Designing a minibinder for ribosomal protein uL5

Our target is uL5, a protein of the large ribosomal subunit from Desulfosudis oleivorans. The site we are looking at spans several of its strands, the neighbouring loops and a little helix.

Here is the target sequence: MSSFKEFYTTEVVPKLQETFGYKNVMQIPKLEKIVLNMGLGEAISNIKIIDSAVEELKLISGQQPVIRRARKSIAAFKLRQGMPVGCMVTLRHERMYDFFNKLVNIALPRVRDFRGISGQAFDGQGNYTLGVREQIIFPEIEYDKIDKIKGLNITIVTSVQKDDEARELLRLMGMPFKN

And here is our starting design, a 94-residue minibinder: DELDLADYPIEGAEDEEAAQYALFIVLQYHLYEFQETWKDEKKFVKFLTKIDGVSKKMAKAIYKFVQRVYKKVGNPEELYEVLSRALEKKFFIN

Structure prediction before any mutation:
Amino acid sequence: MSSFKEFYTTEVVPKLQETFGYKNVMQIPKLEKIVLNMGLGEAISNIKIIDSAVEELKLISGQQPVIRRARKSIAAFKLRQGMPVGCMVTLRHERMYDFFNKLVNIALPRVRDFRGISGQAFDGQGNYTLGVREQIIFPEIEYDKIDKIKGLNITIVTSVQKDDEARELLRLMGMPFKN
Amino acid sequence: DELDLADYPIEGAEDEEAAQYALFIVLQYHLYEFQETWKDEKKFVKFLTKIDGVSKKMAKAIYKFVQRVYKKVGNPEELYEVLSRALEKKFFIN
């Protein structure tokens, strides 16, 4: 059981209702899923880096990632159709809340010279994507045991289509927006 | 809105598909560096040329393409999503 889901239910939901005047509990903004994507950019030809990325993403998320594969052959990058190009994992329910808690309360505070994140990085559909430069901000990753520094993208998908509602949801849940 | 790649070619790249793929890799795996550099040609080109297989000519073509898409969407926050959605359809297996 995620205590952070309980925090959302008991602390965040009432404040959202007060701010926006929702009449139906189904209108109240909530997290739907969080998608993590870790890649192999310059390392397309090095399959060992895909294996380490999968293991690191598994540690960070608590869930087995899936490998994303190339749809096309691209000769300039020595890429063949079907070759692994990255890995991703989709978190829902308890793992989603556990990850969100870790992200905002543990990982983001460890970012060097952290000044907050943009409150304007919503896609117009109520989704927020954050680029993380170094996976080492996550506590599951031991600096001395990694093969290289890898970035990852974190996409937070919400139940609402309006950016102002999604922004307030994430702010109340602990997202450290600049301002 | 969805970007139609047929209407938005990467002009100036000898291998347009390679340029599209390079940008796709950046958006998928180096988003932090993209977000920090995409507005500044010098910094963006310098970053892109660190990727094996990306020439300075290709990097400049990608920069100009990103600026052209930005002019269409007018919103830096939508730039990532519009580009990523279009390129993902082309290069990832479902």

Every structure and every shift in binding that follows is computed, not measured.

1. We begin with E88D, and its predicted affinity is about the same as that of the starting design. Glu88, in the binder's fifth helix, forms a salt bridge with the target's Arg68, which the shorter aspartate only grazes. That bridge appears to be dispensable. We stay with the starting design.

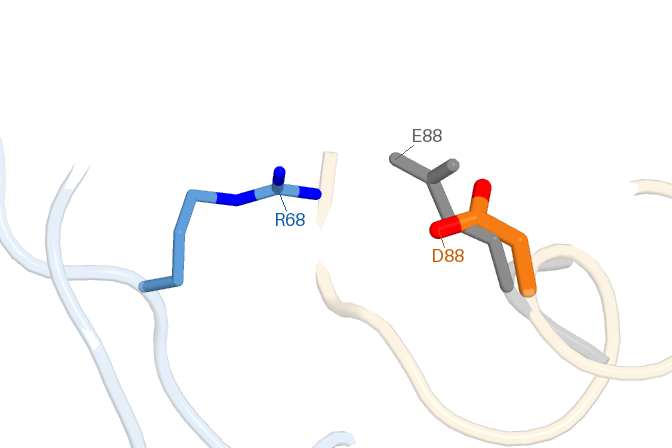
E88D is shown beside the target's Arg68, with the old side chain in gray, the new one in orange and the target in blue. In every panel, a dashed line is a polar contact in that particular model; only those that persist from model to model count as bonds in the text.

2. Think of Y29E as a large upgrade to predicted binding. Tyr29, in the binder's first helix, lies against the target's Met38, Gly39, Gly41 and Gly86 and hydrogen-bonds to the backbone of Val85. Glutamate instead rests on the target's Gly39 and Leu40 and hydrogen-bonds to the backbone of Gly41. Glycines leave the main chain accessible, so a carboxylate may fit this stretch better than a bulky ring. The neighbours adjust too: binder Gln28 trades a hydrogen bond with target Asn153 for a main-chain one with Gly39, and binder Ile25 moves from target Gly41 to Phe77, which loses its contact with binder Val54. We carry Y29E forward.

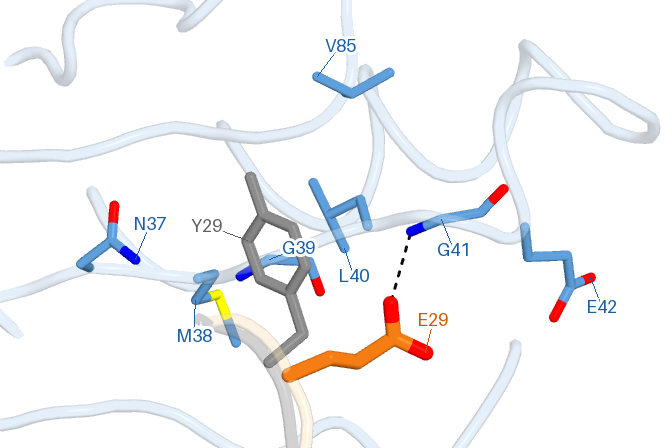
Y29E is shown with the target's Asn37 through Glu42 and Val85.

3. E81R in the binder is expected to raise affinity over the best design so far. Both the old and the new side chain, on the fifth helix, lie against the target's Asp123. The partner is unchanged, so the likely explanation is charge: a positive residue replaces a negative one beside an aspartate. The best design so far becomes Y29E+E81R.

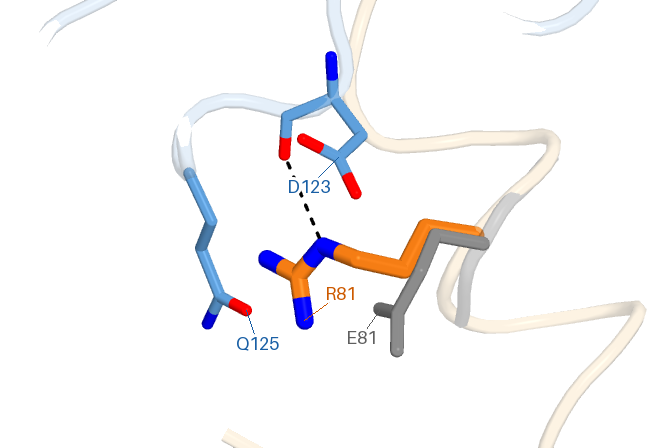
E81R is shown with the target's Asp123 and Gln125.

4. Incorporating Q28N is predicted to make little difference to affinity. Gln28, in the binder's first helix, hydrogen-bonds to the target's Asn37 and pairs backbone to backbone with its Gly39. Asparagine offers the same amide on a shorter arm and preserves both interactions, which probably explains the tie. We keep glutamine.

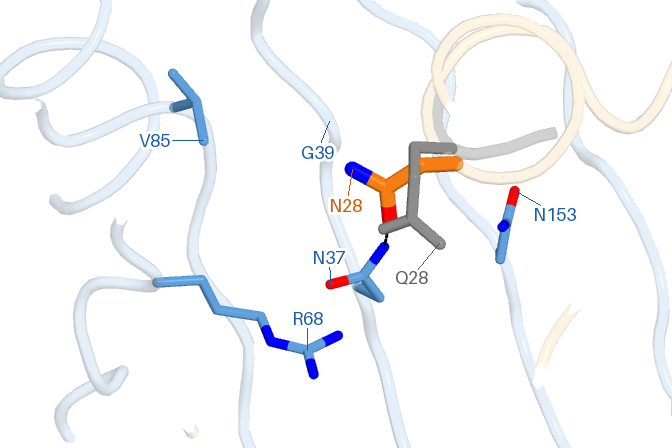
Q28N appears among the target's Asn37, Gly39, Arg68, Val85 and Asn153.

5. The D1L mutant's computed affinity seems to match that of the best design so far. Asp1, at the binder's amino terminus, just brushes the target's Gln125, and leucine finds no lasting partner. There is apparently little to lose here, and the aspartate stays.

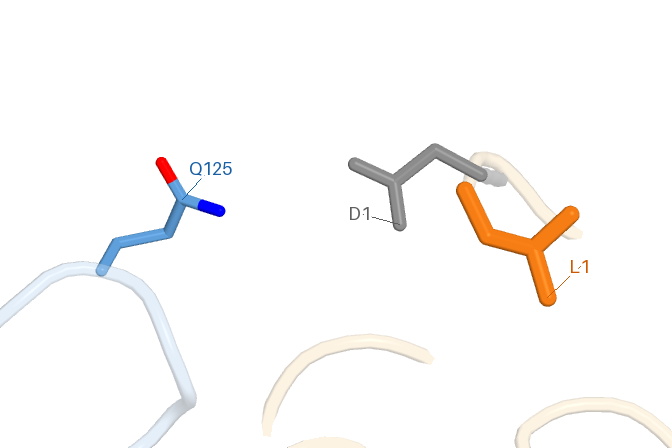
D1L is shown with the target's Gln125.

6. Think of A18G as neutral for modelled binding. Ala18, in the binder's first helix, sits at the fringe of the target's Ile74, Ala76 and Phe77, while glycine retains only a faint contact with Phe77. The methyl group seems to add little, and we leave it in place.

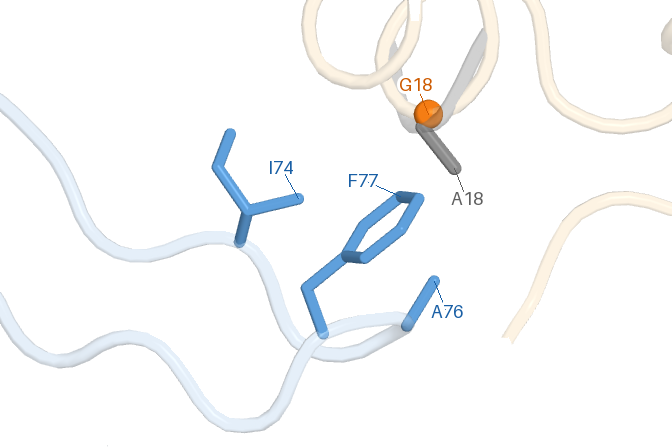
A18G appears with the target's Ile74, Ala76 and Phe77.

7. D52P is expected to leave affinity essentially intact. This binder loop position only skims the target's Phe77 with either residue. Proline removes a charge and restricts the backbone, but presumably too far out to matter. We do not take it forward.

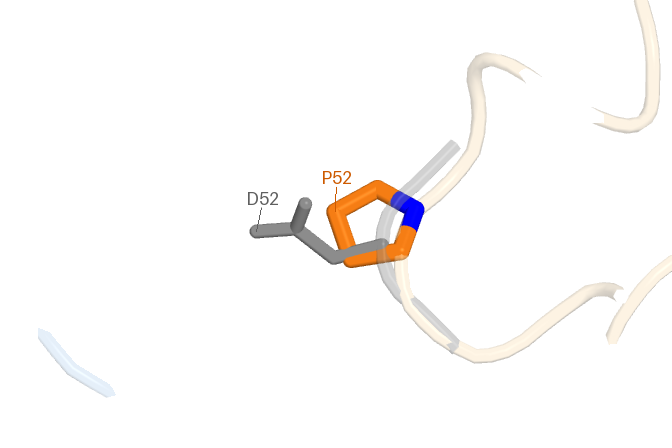
D52P is shown with no target residue near enough to draw.

8. Incorporating E77G is predicted to boost affinity greatly. Glu77, in the binder's fifth helix, presses against the target's Gln120 and Phe122, whereas glycine makes only glancing contact along the loop from Gln120 to Asp123. Why would less contact help? Perhaps the glutamate crowds that loop, or its charge is unwelcome near the target's Asp123; the contacts alone do not settle it. The best design so far is now Y29E+E77G+E81R.

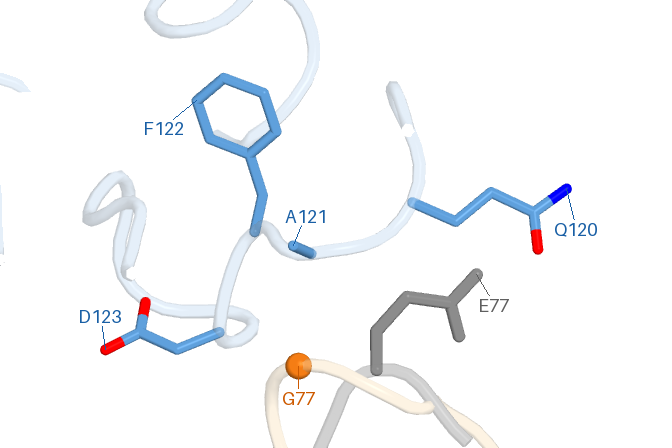
E77G is shown with the target's Gln120, Ala121, Phe122 and Asp123.

9. The D1E mutant's predicted affinity is level with that of the best design so far. In this background, binder Asp1 hydrogen-bonds to the target's Gln125, and the longer glutamate reduces that to a passing touch. A hydrogen bond at a chain end, where water competes readily, may be worth little. Asp1 remains.

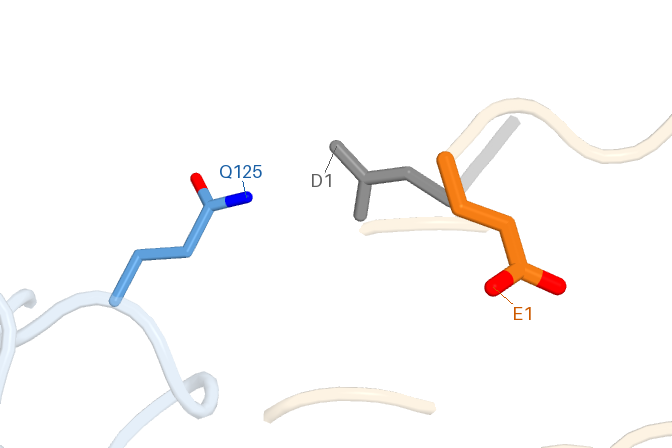
D1E appears alongside the target's Gln125.

10. Think of I93L as a neutral change for computed binding. Ile93, in the binder's tail, makes a main-chain hydrogen bond with the target's Arg69 and nestles against Arg69, Ala70 and Arg71. Leucine loses the Ala70 contact but keeps the rest, suggesting that the exact branching matters little. We retain isoleucine.

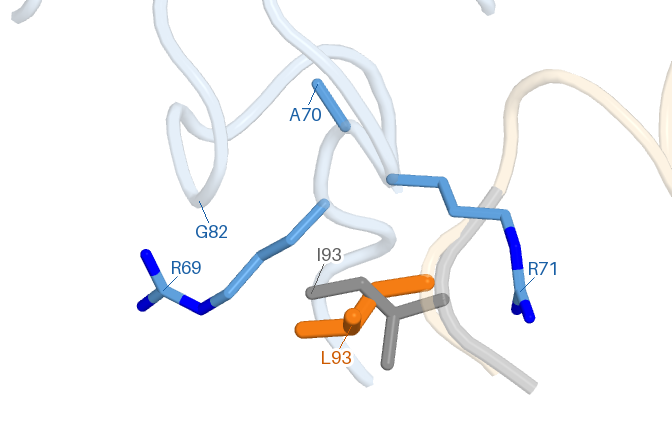
I93L is shown with the target's Arg69, Ala70, Arg71 and Gly82.

11. K57S is expected to leave affinity about where it is. Position 57 lies in the binder's fourth helix, and neither residue holds on to the target. Elsewhere, binder Glu29 picks up contact with target Leu40, and binder Glu78 with target Asp123 and Gly124, to no evident benefit. The lysine stays.

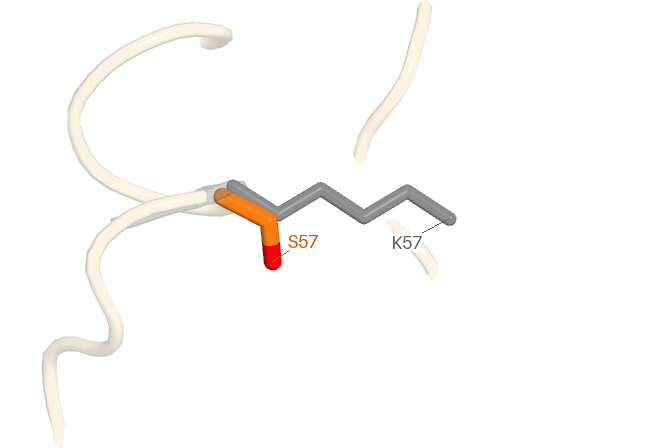
K57S is shown without target residues, as none lies close enough.

12. Incorporating E29L is predicted to reduce affinity. Binder Glu29 rests on the target's Gly39 and hydrogen-bonds to the backbone of Gly41. Leucine touches the target's Gly39, Leu40 and Glu42, and binder Lys90 gains contact with target Lys72, but a hydrocarbon side chain cannot make that hydrogen bond. Recall that tyrosine bonds to a different piece of target backbone, at Val85, and also fares worse than glutamate. Together they suggest that what counts is the polar fit at Gly41. We keep Glu29.

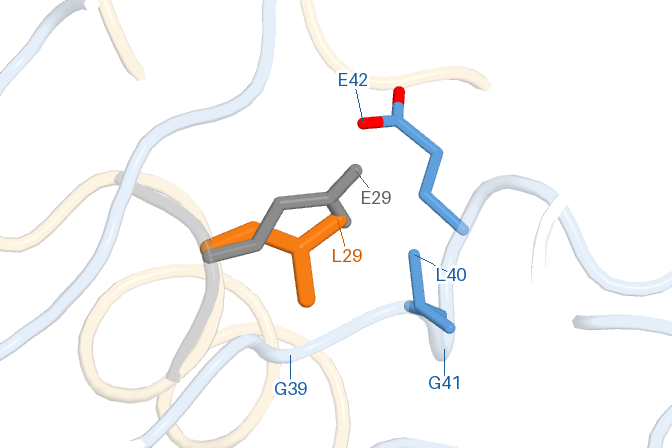
E29L is shown with the target's Gly39, Leu40, Gly41 and Glu42.

13. The I93V mutant's modelled affinity looks much like that of the best design so far. Like leucine, valine in the binder's tail gives up the target's Ala70 while staying against Arg69 and Arg71, with the main-chain bond to Arg69 intact. A smaller aliphatic residue apparently serves as well, so Ile93 stands.

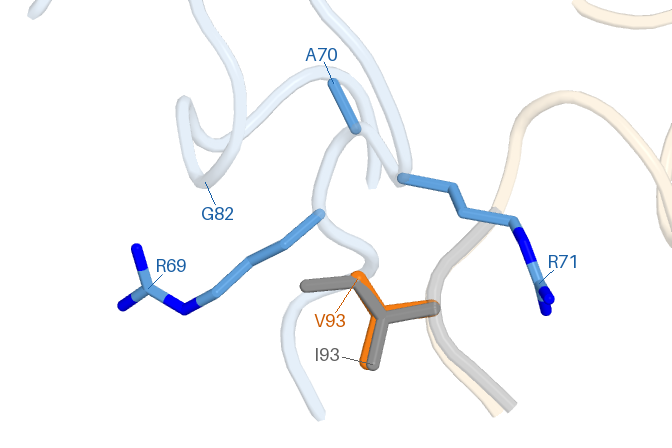
I93V appears with the target's Arg69, Ala70, Arg71 and Gly82.

14. Think of E78K as neutral for predicted binding. Either residue, in the binder's fifth helix, only brushes the target's Phe122 and Asp123. Compare E81R, a similar charge reversal at a position lying directly against that aspartate. The inference is that positive charge helps only when it is well placed. We leave Glu78 alone.

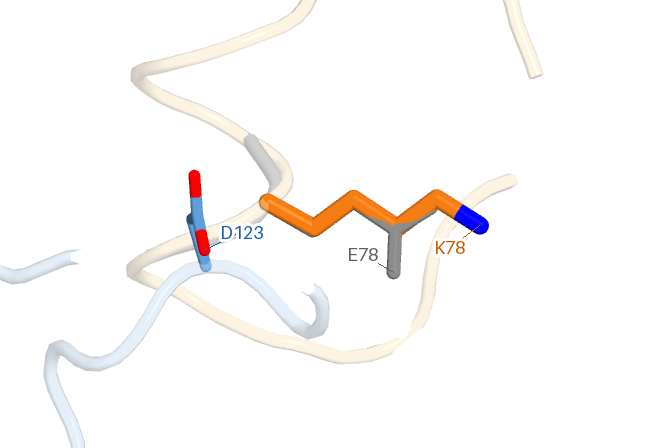
E78K is shown with the target's Asp123.

15. Y32H is expected to leave affinity roughly unchanged. Tyr32, in the binder's second helix, leans on the target's Arg133. Histidine does so too and also reaches target Gly131, while binder Glu78 settles against target Asp123 and Gly124. Either ring seems adequate beside the arginine, and we stay with tyrosine.

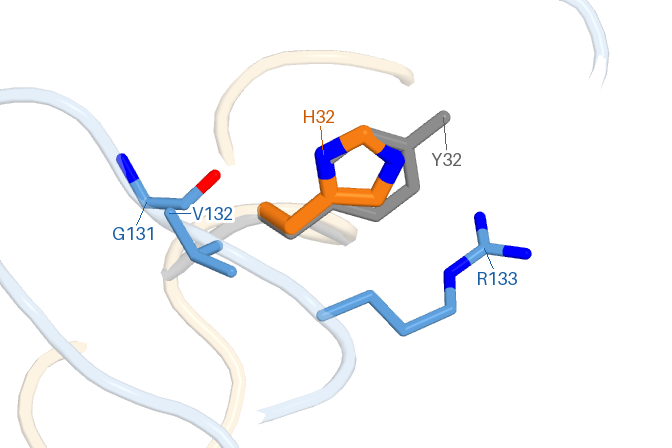
Y32H appears with the target's Gly131, Val132 and Arg133.

16. Incorporating F92I hardly alters computed affinity. Phe92, in the binder's tail, lies against the target's Arg68 and Val85. Isoleucine keeps Arg68, loses Val85 and adds a backbone hydrogen bond to target Arg71. Meanwhile, binder Gln28 gains a hydrogen bond to target Arg68, and binder Glu29 meets target Leu40. The gains and the loss may cancel, and Phe92 is retained.

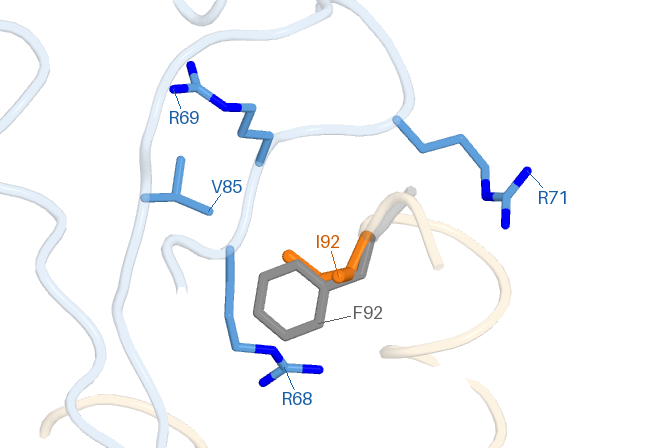
F92I is shown with the target's Arg68, Arg69, Arg71 and Val85.

17. The D1A mutant's predicted affinity is about equal to that of the best design so far. Alanine gives up the hydrogen bond from binder Asp1 to target Gln125 and makes no persistent contact of its own. As with leucine and glutamate, the identity of this terminal residue seems unimportant. We keep the aspartate.

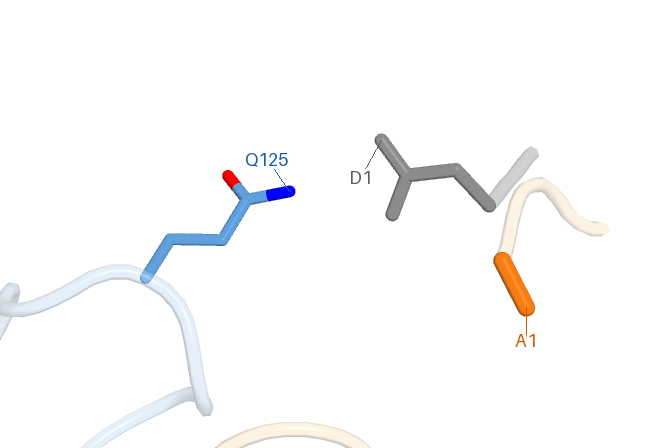
D1A is shown with the target's Gln125.

So our best design overall is Y29E+E77G+E81R. It is predicted to bind far better than the start, and its interface is modelled with confidence.

Here is its sequence: DELDLADYPIEGAEDEEAAQYALFIVLQEHLYEFQETWKDEKKFVKFLTKIDGVSKKMAKAIYKFVQRVYKKVGNPGELYRVLSRALEKKFFIN

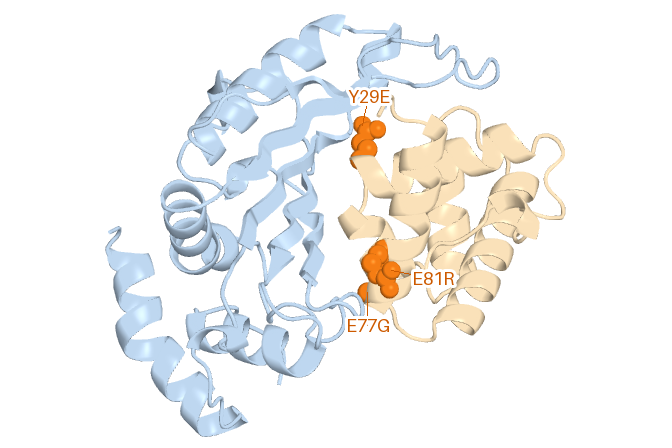
The whole complex shows the target in pale blue and the binder in pale orange, with orange spheres marking Y29E+E77G+E81R.

What, then, does this target want from a binder? At binder position 29, the predictions favor glutamate, which reaches the backbone of the target's Gly41. Facing the target's loop around Asp123, they favor glycine over glutamate at position 77 and arginine over glutamate at position 81. In the final model, that arginine forms a salt bridge with Asp123 and also hydrogen-bonds to its backbone.

Around those positions, the binder's Tyr21, Ile25 and Phe91 cover the hydrophobic patch made by the target's Ile74, Phe77 and Leu79, while binder Glu17 and Glu33 pair with target Lys72 and Arg133. None of these is varied here, so their importance is inferred from structure alone. The predictions accept either amide at binder position 28, tyrosine or histidine at 32, either acid at 88, and each hydrophobic residue tried at 92 and 93, where the tail pairs with the target's backbone.

They disfavor tyrosine or leucine at position 29 and glutamate at 77 or 81, and they show no reward for the changes at the fringe. Above all, they favor matching each side chain's size, charge and hydrogen bonding to the target surface it faces over simply adding contact.